Interviewer: The target is the copper resistance protein CopC from Acetobacteraceae, possibly just one domain of it: MNSQPGADATTAAPGDIELRFSEAPLARLSGVELQTASGAVIPVSSKGMDKNMLVVIPQHPLKTGSYTVKWHVVTADTHRTQGAFAFTVR

The starting binder is a nanobody, numbered sequentially along its chain: QVQLVESGGGLVQAGGSLRLSCAASGSTSSWKRMGWYRQAPGKERELVAAILSDGDTIYADSVKGRFTISRDNAKNTVYLQMNSLKPEDTAVYYCNFIGKDGDNDFDNRNSYWGKGTPVTVSS

Predicted structure:
């Protein structure tokens, strides 16, 4: 999995968060959660794009601070993968 | 140098319709996302609708079935058709365009905002 912002990046507030996977996720069984550093869940909308990417759009533009992205993916062959990464908005 | 210009806001009675437009000038770039946010007095700016580079759309739950986002890529323009308007839709509406990232986005300035167009829905 590759992301934009990248893991541990410090960046200006991203308009969206992109996760690209090596195999296409089953969108119904896959998900992404965005949290503040304290663990509070931030509302987002997400959508699959280009077969193998999930685009995540925060409901509210992100403020300065640190964020954790937690993701889980199920592929057509029923493999489950999951992970997390963090980034900072300066 | 990109400038976003919104138009189409105004005063309308509940149940009415408005169509917002936002055009990007000074750029020939492809956009990976075009969208609309709104901010009511005393509230945070919130996503209303977005259209992705592949044409897929995202809507806030509060506007689904009433609002339709569309675009004209040749004109670098996004539209928001707002039907069945409610007093709760009263806000300043902002367009937001996100450019495709370059490998050398030194300043991370790939997100652009308009100045906003006010919409007032009277009961």

Where does it sit?

Designer: Across strands and neighbouring loops. CDR1 reaches target G15, D16, E18 and I57, CDR2 lies against target K47, M49 and I57, and the framework meets target Q59, H60, P61 and K63. All structures and outcomes here are computed predictions, untested by experiment. Each variant is compared with its parent, the best design so far.

Interviewer: Take R33M+I58M. Binder R33 hydrogen-bonds to target G15's backbone and touches I57, while binder I58 rests on target K47 and I57.

Designer: Predicted binding is about the same, so the parent stays. M33 keeps target I57 but loses the hydrogen bond, and M58 adds target S46. Flexible methionines can apparently supply similar packing.

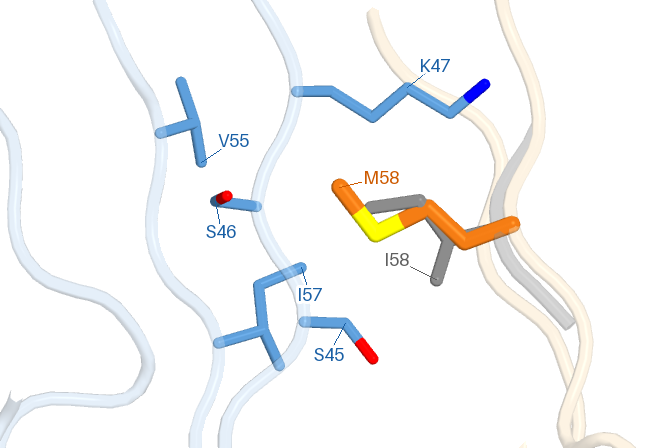
I58M beside target S46, K47 and I57, with the old side chain gray, the new one orange and target residues blue. These views use one predicted model apiece and draw its polar contacts as dashes; the text goes by what most predictions agree on, which may be fewer bonds.

Interviewer: What about I58M+I98H? Binder I98, in CDR3, lies against target G15.

Designer: That is predicted to bind much worse. M58 spreads onto target S45 and S46, and H98 hydrogen-bonds to target D16. Since the previous variant tolerates M58, I suspect the polar ring at 98, though it isn't tested alone.

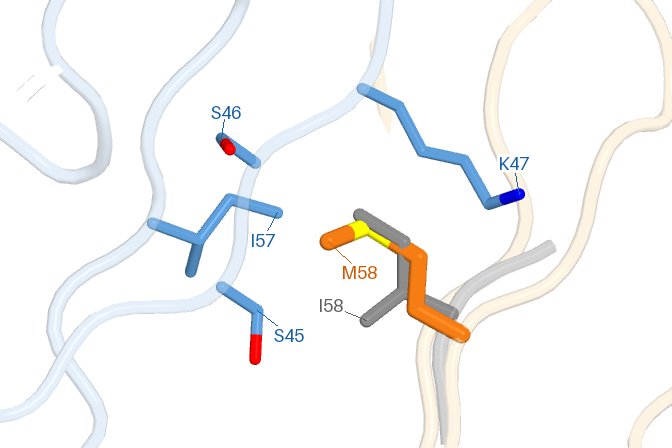
I58M with target S45, S46, K47 and I57.

Interviewer: D107R reverses a CDR3 charge that has no steady contact with the target.

Designer: The modelled interface is no better or worse, and the parent stands. R107 finds no lasting partner either, which probably explains the indifference.

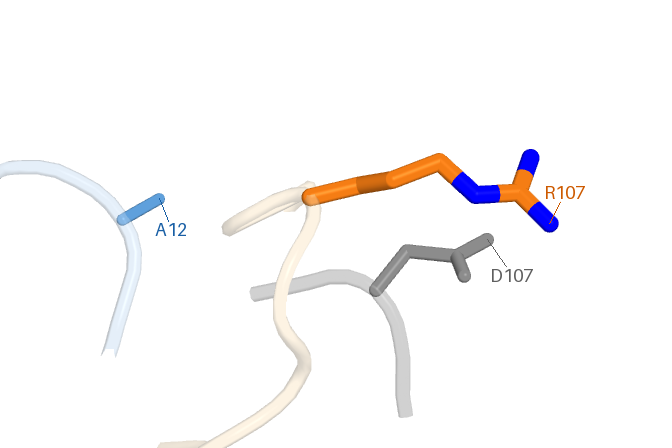
D107R near target A12.

Interviewer: And S53R, in CDR2, where the serine only grazes target M49?

Designer: This is expected to be a stronger binder, and it becomes the parent. R53 lies against target M49 and forms a salt bridge with target D50. Its long stem and charged tip seem to suit that pairing, despite the positive target R20 nearby.

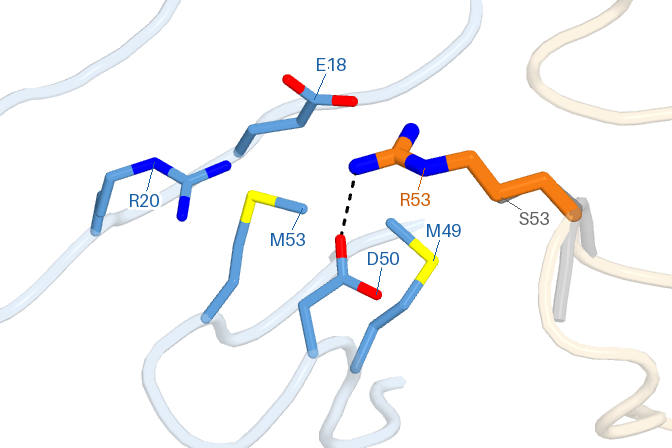
S53R among target R20, M49 and D50.

Interviewer: A50W+R53F puts aromatics in place of that arginine and of binder A50, which just brushes target I57.

Designer: Predicted binding falls sharply. No reliable pose emerges, so there are no new contacts to interpret. Phenylalanine cannot form the salt bridge and tryptophan may be too large, but their effects can't be separated.

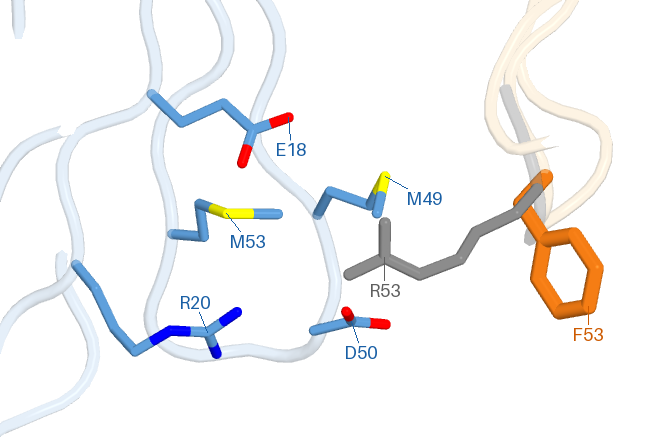
R53F with target R20, M49 and D50.

Interviewer: Then A50W+T57F, keeping the arginine. Binder T57 makes a backbone hydrogen bond to target K47.

Designer: The modelled interface deteriorates badly. F57 keeps that bond, and W50 meets target D16 and I57. However, binder R33 leaves target I57, and binder R53 leaves M49. Tryptophan may crowd its neighbours, although neither variant containing it isolates it.

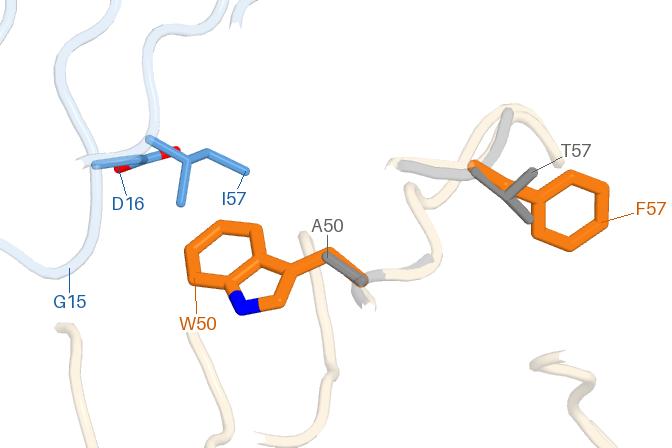
A50W+T57F with target G15, D16 and I57.

Interviewer: I58A+R109Y shortens the isoleucine on target K47 and I57, and replaces a CDR3 arginine that skims target A12.

Designer: It is predicted to bind worse. Y109 gains packing and a hydrogen bond with target E18, but A58 hardly reaches target S45 and K47, and loses I57. The missing hydrophobic bulk plausibly outweighs the gain.

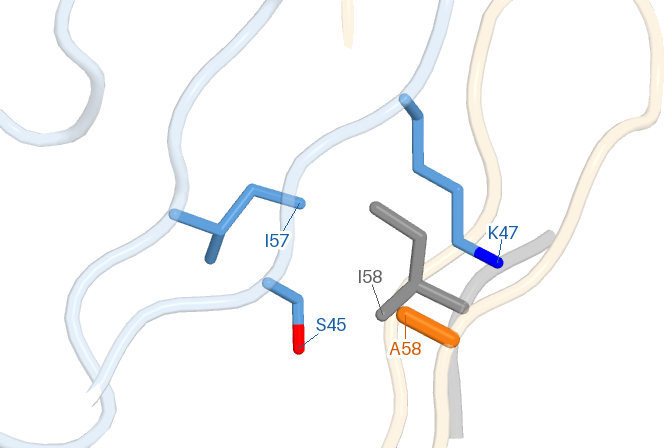
I58A with target S45, K47 and I57.

Interviewer: How about D56G+S111E? Binder D56 leans on target K47, and binder S111 has no consistent contact.

Designer: The modelled interface improves, and both replacements enter the parent. G56 makes little contact with target K47, while E111 rests on target P14 and hydrogen-bonds to G15's backbone. Elsewhere, binder D105 forms a salt bridge with target R20, and binder F106 reaches target N2 and S3, though binder T57 and W113 lose contacts. A better-seated CDR3 may be the reason, but neither replacement can take sole credit.

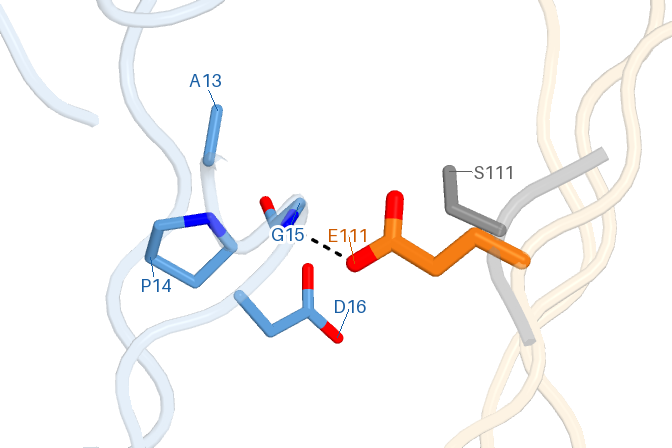
S111E with target A13, P14, G15 and D16.

Interviewer: Consider R33Y+D107R. In this parent, binder R33 touches just target I57, and binder D107 is still unengaged.

Designer: I'd expect a far weaker binder. Y33 hydrogen-bonds to target G15's backbone and contacts D16 and I57, while R107 stays unpaired. Binder L52 loses target V55, and binder R53 loses M49 and D50. D107R made little difference earlier, which points toward the tyrosine.

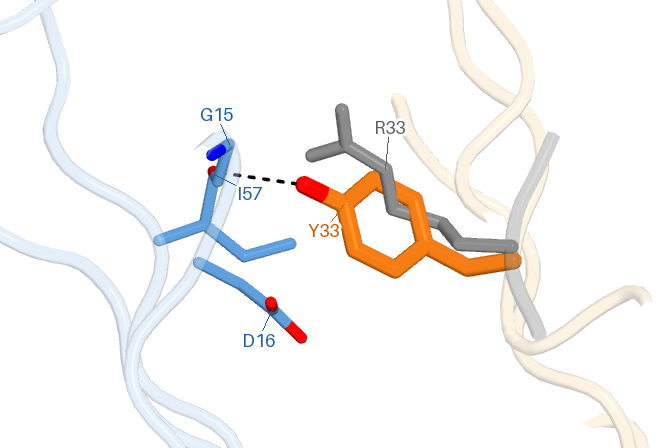
R33Y with target G15, D16 and I57.

Interviewer: And R33Y alone, replacing the arginine on target I57?

Designer: That too is predicted to bind much worse, so tyrosine is sufficient for the drop. It makes the same new contacts, but binder L52 again loses target V55, and binder F106 loses target M53. The rigid ring may keep neighbouring residues from settling.

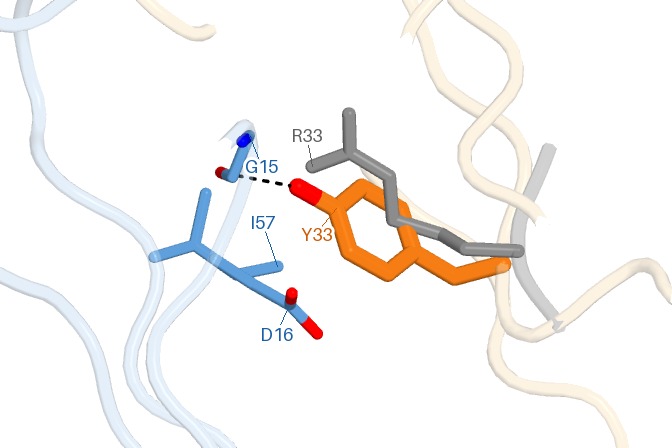
R33Y as a single replacement, beside target G15, D16 and I57.

Interviewer: R33I+I98T changes the same arginine, plus the isoleucine now lying on target G15 and D16.

Designer: Modelled binding weakens. I33 contacts target D16 and I57, T98 only brushes D16, and the salt bridge from binder D105 to target R20 disappears. Branching at 33 or lost hydrophobic packing at 98 could be responsible.

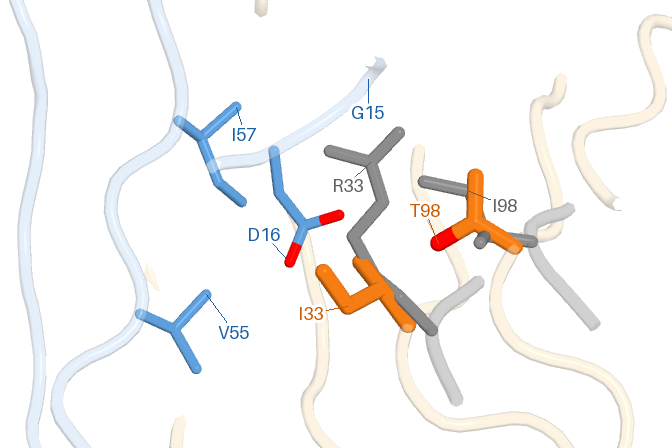
R33I+I98T with target G15, D16, V55 and I57.

Interviewer: F106Y adds a hydroxyl to a binder ring that lies among target N2, S3, Q4, E18, R20 and M53.

Designer: Predicted binding is essentially unchanged, and the parent is kept. Yet Y106 has no steady contact, and binder D105, R109 and E111 lose interactions too. The contacts don't explain this tolerance, though it suggests that this CDR3 arrangement is dispensable.

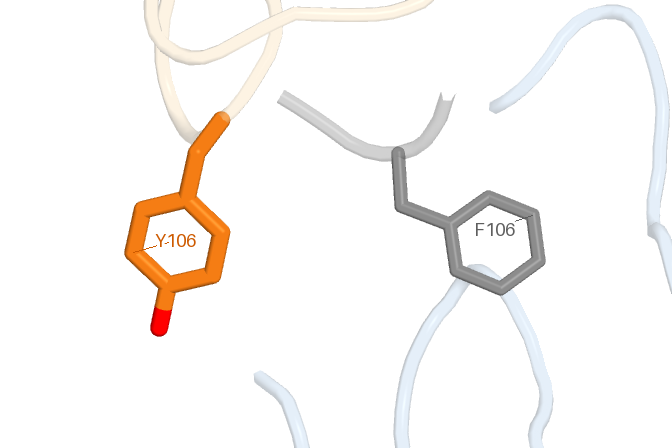
F106Y with the old binder laid onto the new pose and no target residue close enough to draw.

Interviewer: What of D54L? Binder D54 touches target M49 and hydrogen-bonds to the backbone of target D50, close to its matching negative charge.

Designer: The modelled interface becomes much worse. L54 keeps target M49 but lacks the hydrogen bond. The pose shifts, and binder R53, D105 and F106 lose contacts. That backbone bond may help position CDR2.

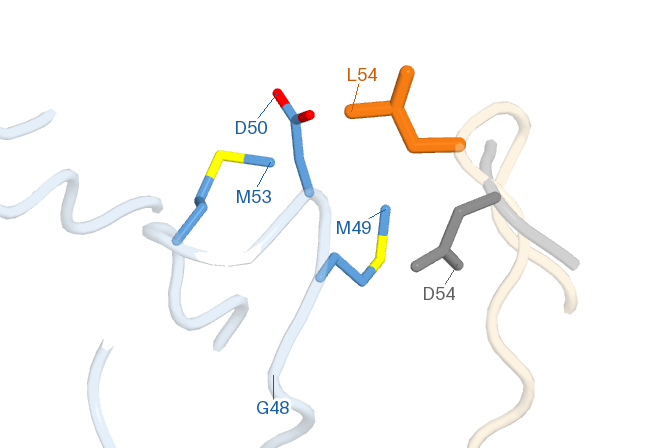
D54L with target G48, M49, D50 and M53.

Interviewer: D54K gives that aspartate's position, beside target M49 and D50, a positive charge.

Designer: It is expected to be a much weaker binder, even though K54 keeps target M49 and forms a salt bridge with D50. Lysine and leucine both give up the backbone hydrogen bond, so the short, polar fit seems to matter more than complementary charge.

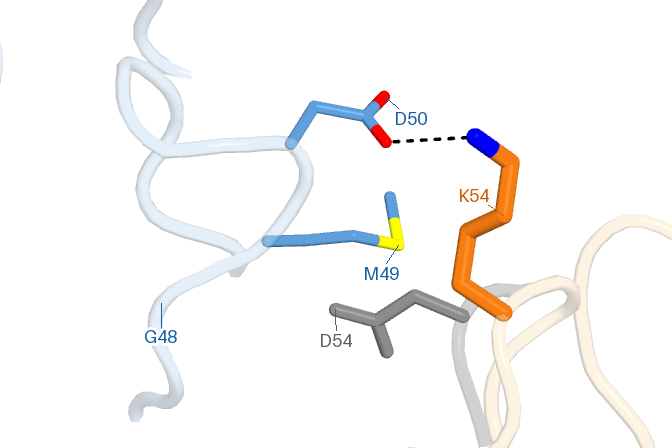
D54K with target G48, M49 and D50.

Interviewer: R33Y+G102Y replaces the arginine on target I57 and a CDR3 glycine with no regular contact.

Designer: Once more, predicted binding drops steeply. Y102 finds no steady partner. Y33 contacts target G15, D16, V55 and I57, while binder L52 loses V55 and binder I98 loses G15. This resembles R33Y alone, so Y102's contribution is unclear.

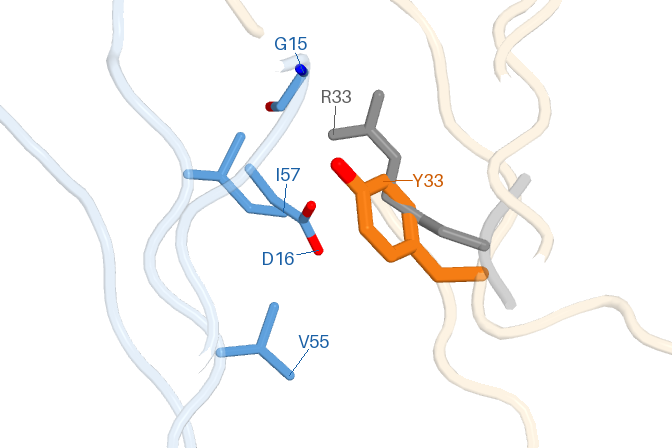
R33Y with target G15, D16, V55 and I57.

Interviewer: Now G56R+F106Y. Binder G56 scarcely meets target K47, and F106 sits between the target's N-terminus and its E18, R20 and M53.

Designer: This one is predicted to bind worse. R56 touches target K47 and G48 and hydrogen-bonds to G48's backbone. Y106 moves to make backbone hydrogen bonds with target T11 and A12, and binder D105, R109 and E111 again lose interactions. F106Y alone is neutral, so R56 is the likelier cause, perhaps through losing glycine's flexibility or placing positive charge near target K47.

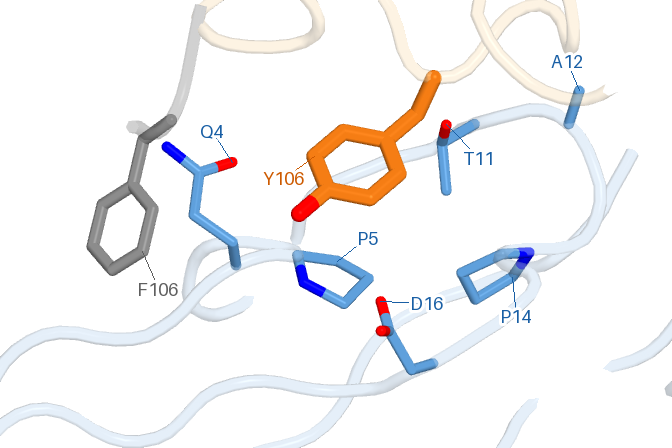
F106Y near target Q4, T11, A12 and P14, with the old binder laid onto the new pose.

Interviewer: R33D+D105S changes the arginine on target I57 and the aspartate paired with target R20.

Designer: The modelled interface deteriorates severely. D33 sits near the negative target D16 and E18, and S105 has no stable contact. Repulsion looks the likelier cause, since F106Y loses the same salt bridge without a predicted penalty, but both replacements may contribute.

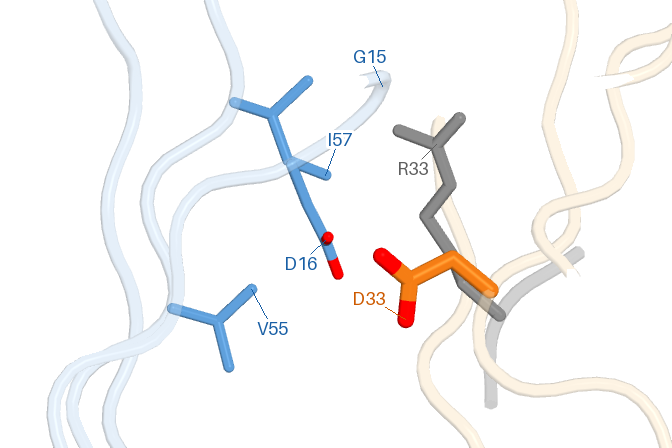
R33D with target G15, D16, V55 and I57.

Interviewer: Which design comes out best overall?

Designer: The one carrying S53R+D56G+S111E. It is predicted to bind far better than the starting nanobody, with a confidently modelled interface: QVQLVESGGGLVQAGGSLRLSCAASGSTSSWKRMGWYRQAPGKERELVAAILRDGGTIYADSVKGRFTISRDNAKNTVYLQMNSLKPEDTAVYYCNFIGKDGDNDFDNRNEYWGKGTPVTVSS

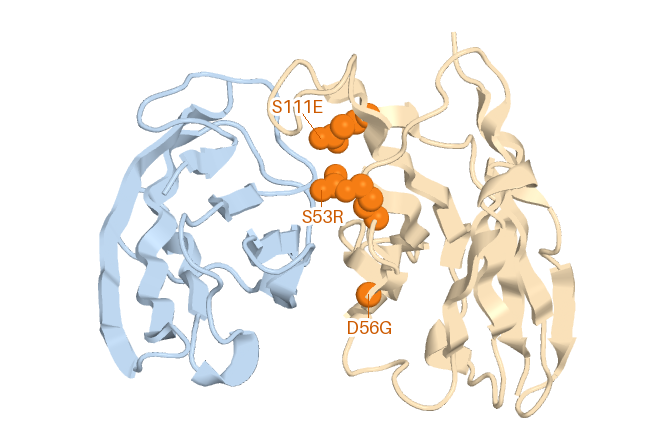
The final complex, with the target pale blue, the binder pale orange and side chains differing from the start as orange spheres.

Interviewer: So what does this target want from a binder?

Designer: The predictions favor hydrophobic cover for target K47, M49, V55 and I57, supplied by binder L52 and I58, with polar partners around it. In CDR2, that means arginine at 53 for target M49 and D50, and aspartate at 54 for D50's backbone. They also favor glycine at binder 56 together with glutamate at 111, which meets target P14 and G15.

Binder 33 seems to suit a long, flexible side chain, and binder 98 a hydrophobic one, although the evidence at 98 comes only from paired replacements. Binder K32 pairs with target E18, and framework Y37, E44, R45 and L47 hold the target's Q59 to K63 stretch, but none of those is varied. Binder 106 and 107 look more forgiving.

The predictions argue most directly against tyrosine at binder 33 and leucine or lysine at 54. With less certainty, they disfavor aspartate at 33, tryptophan at 50, arginine at 56 and alanine at 58. A new hydrogen bond or salt bridge seems to help only if the surrounding fit survives.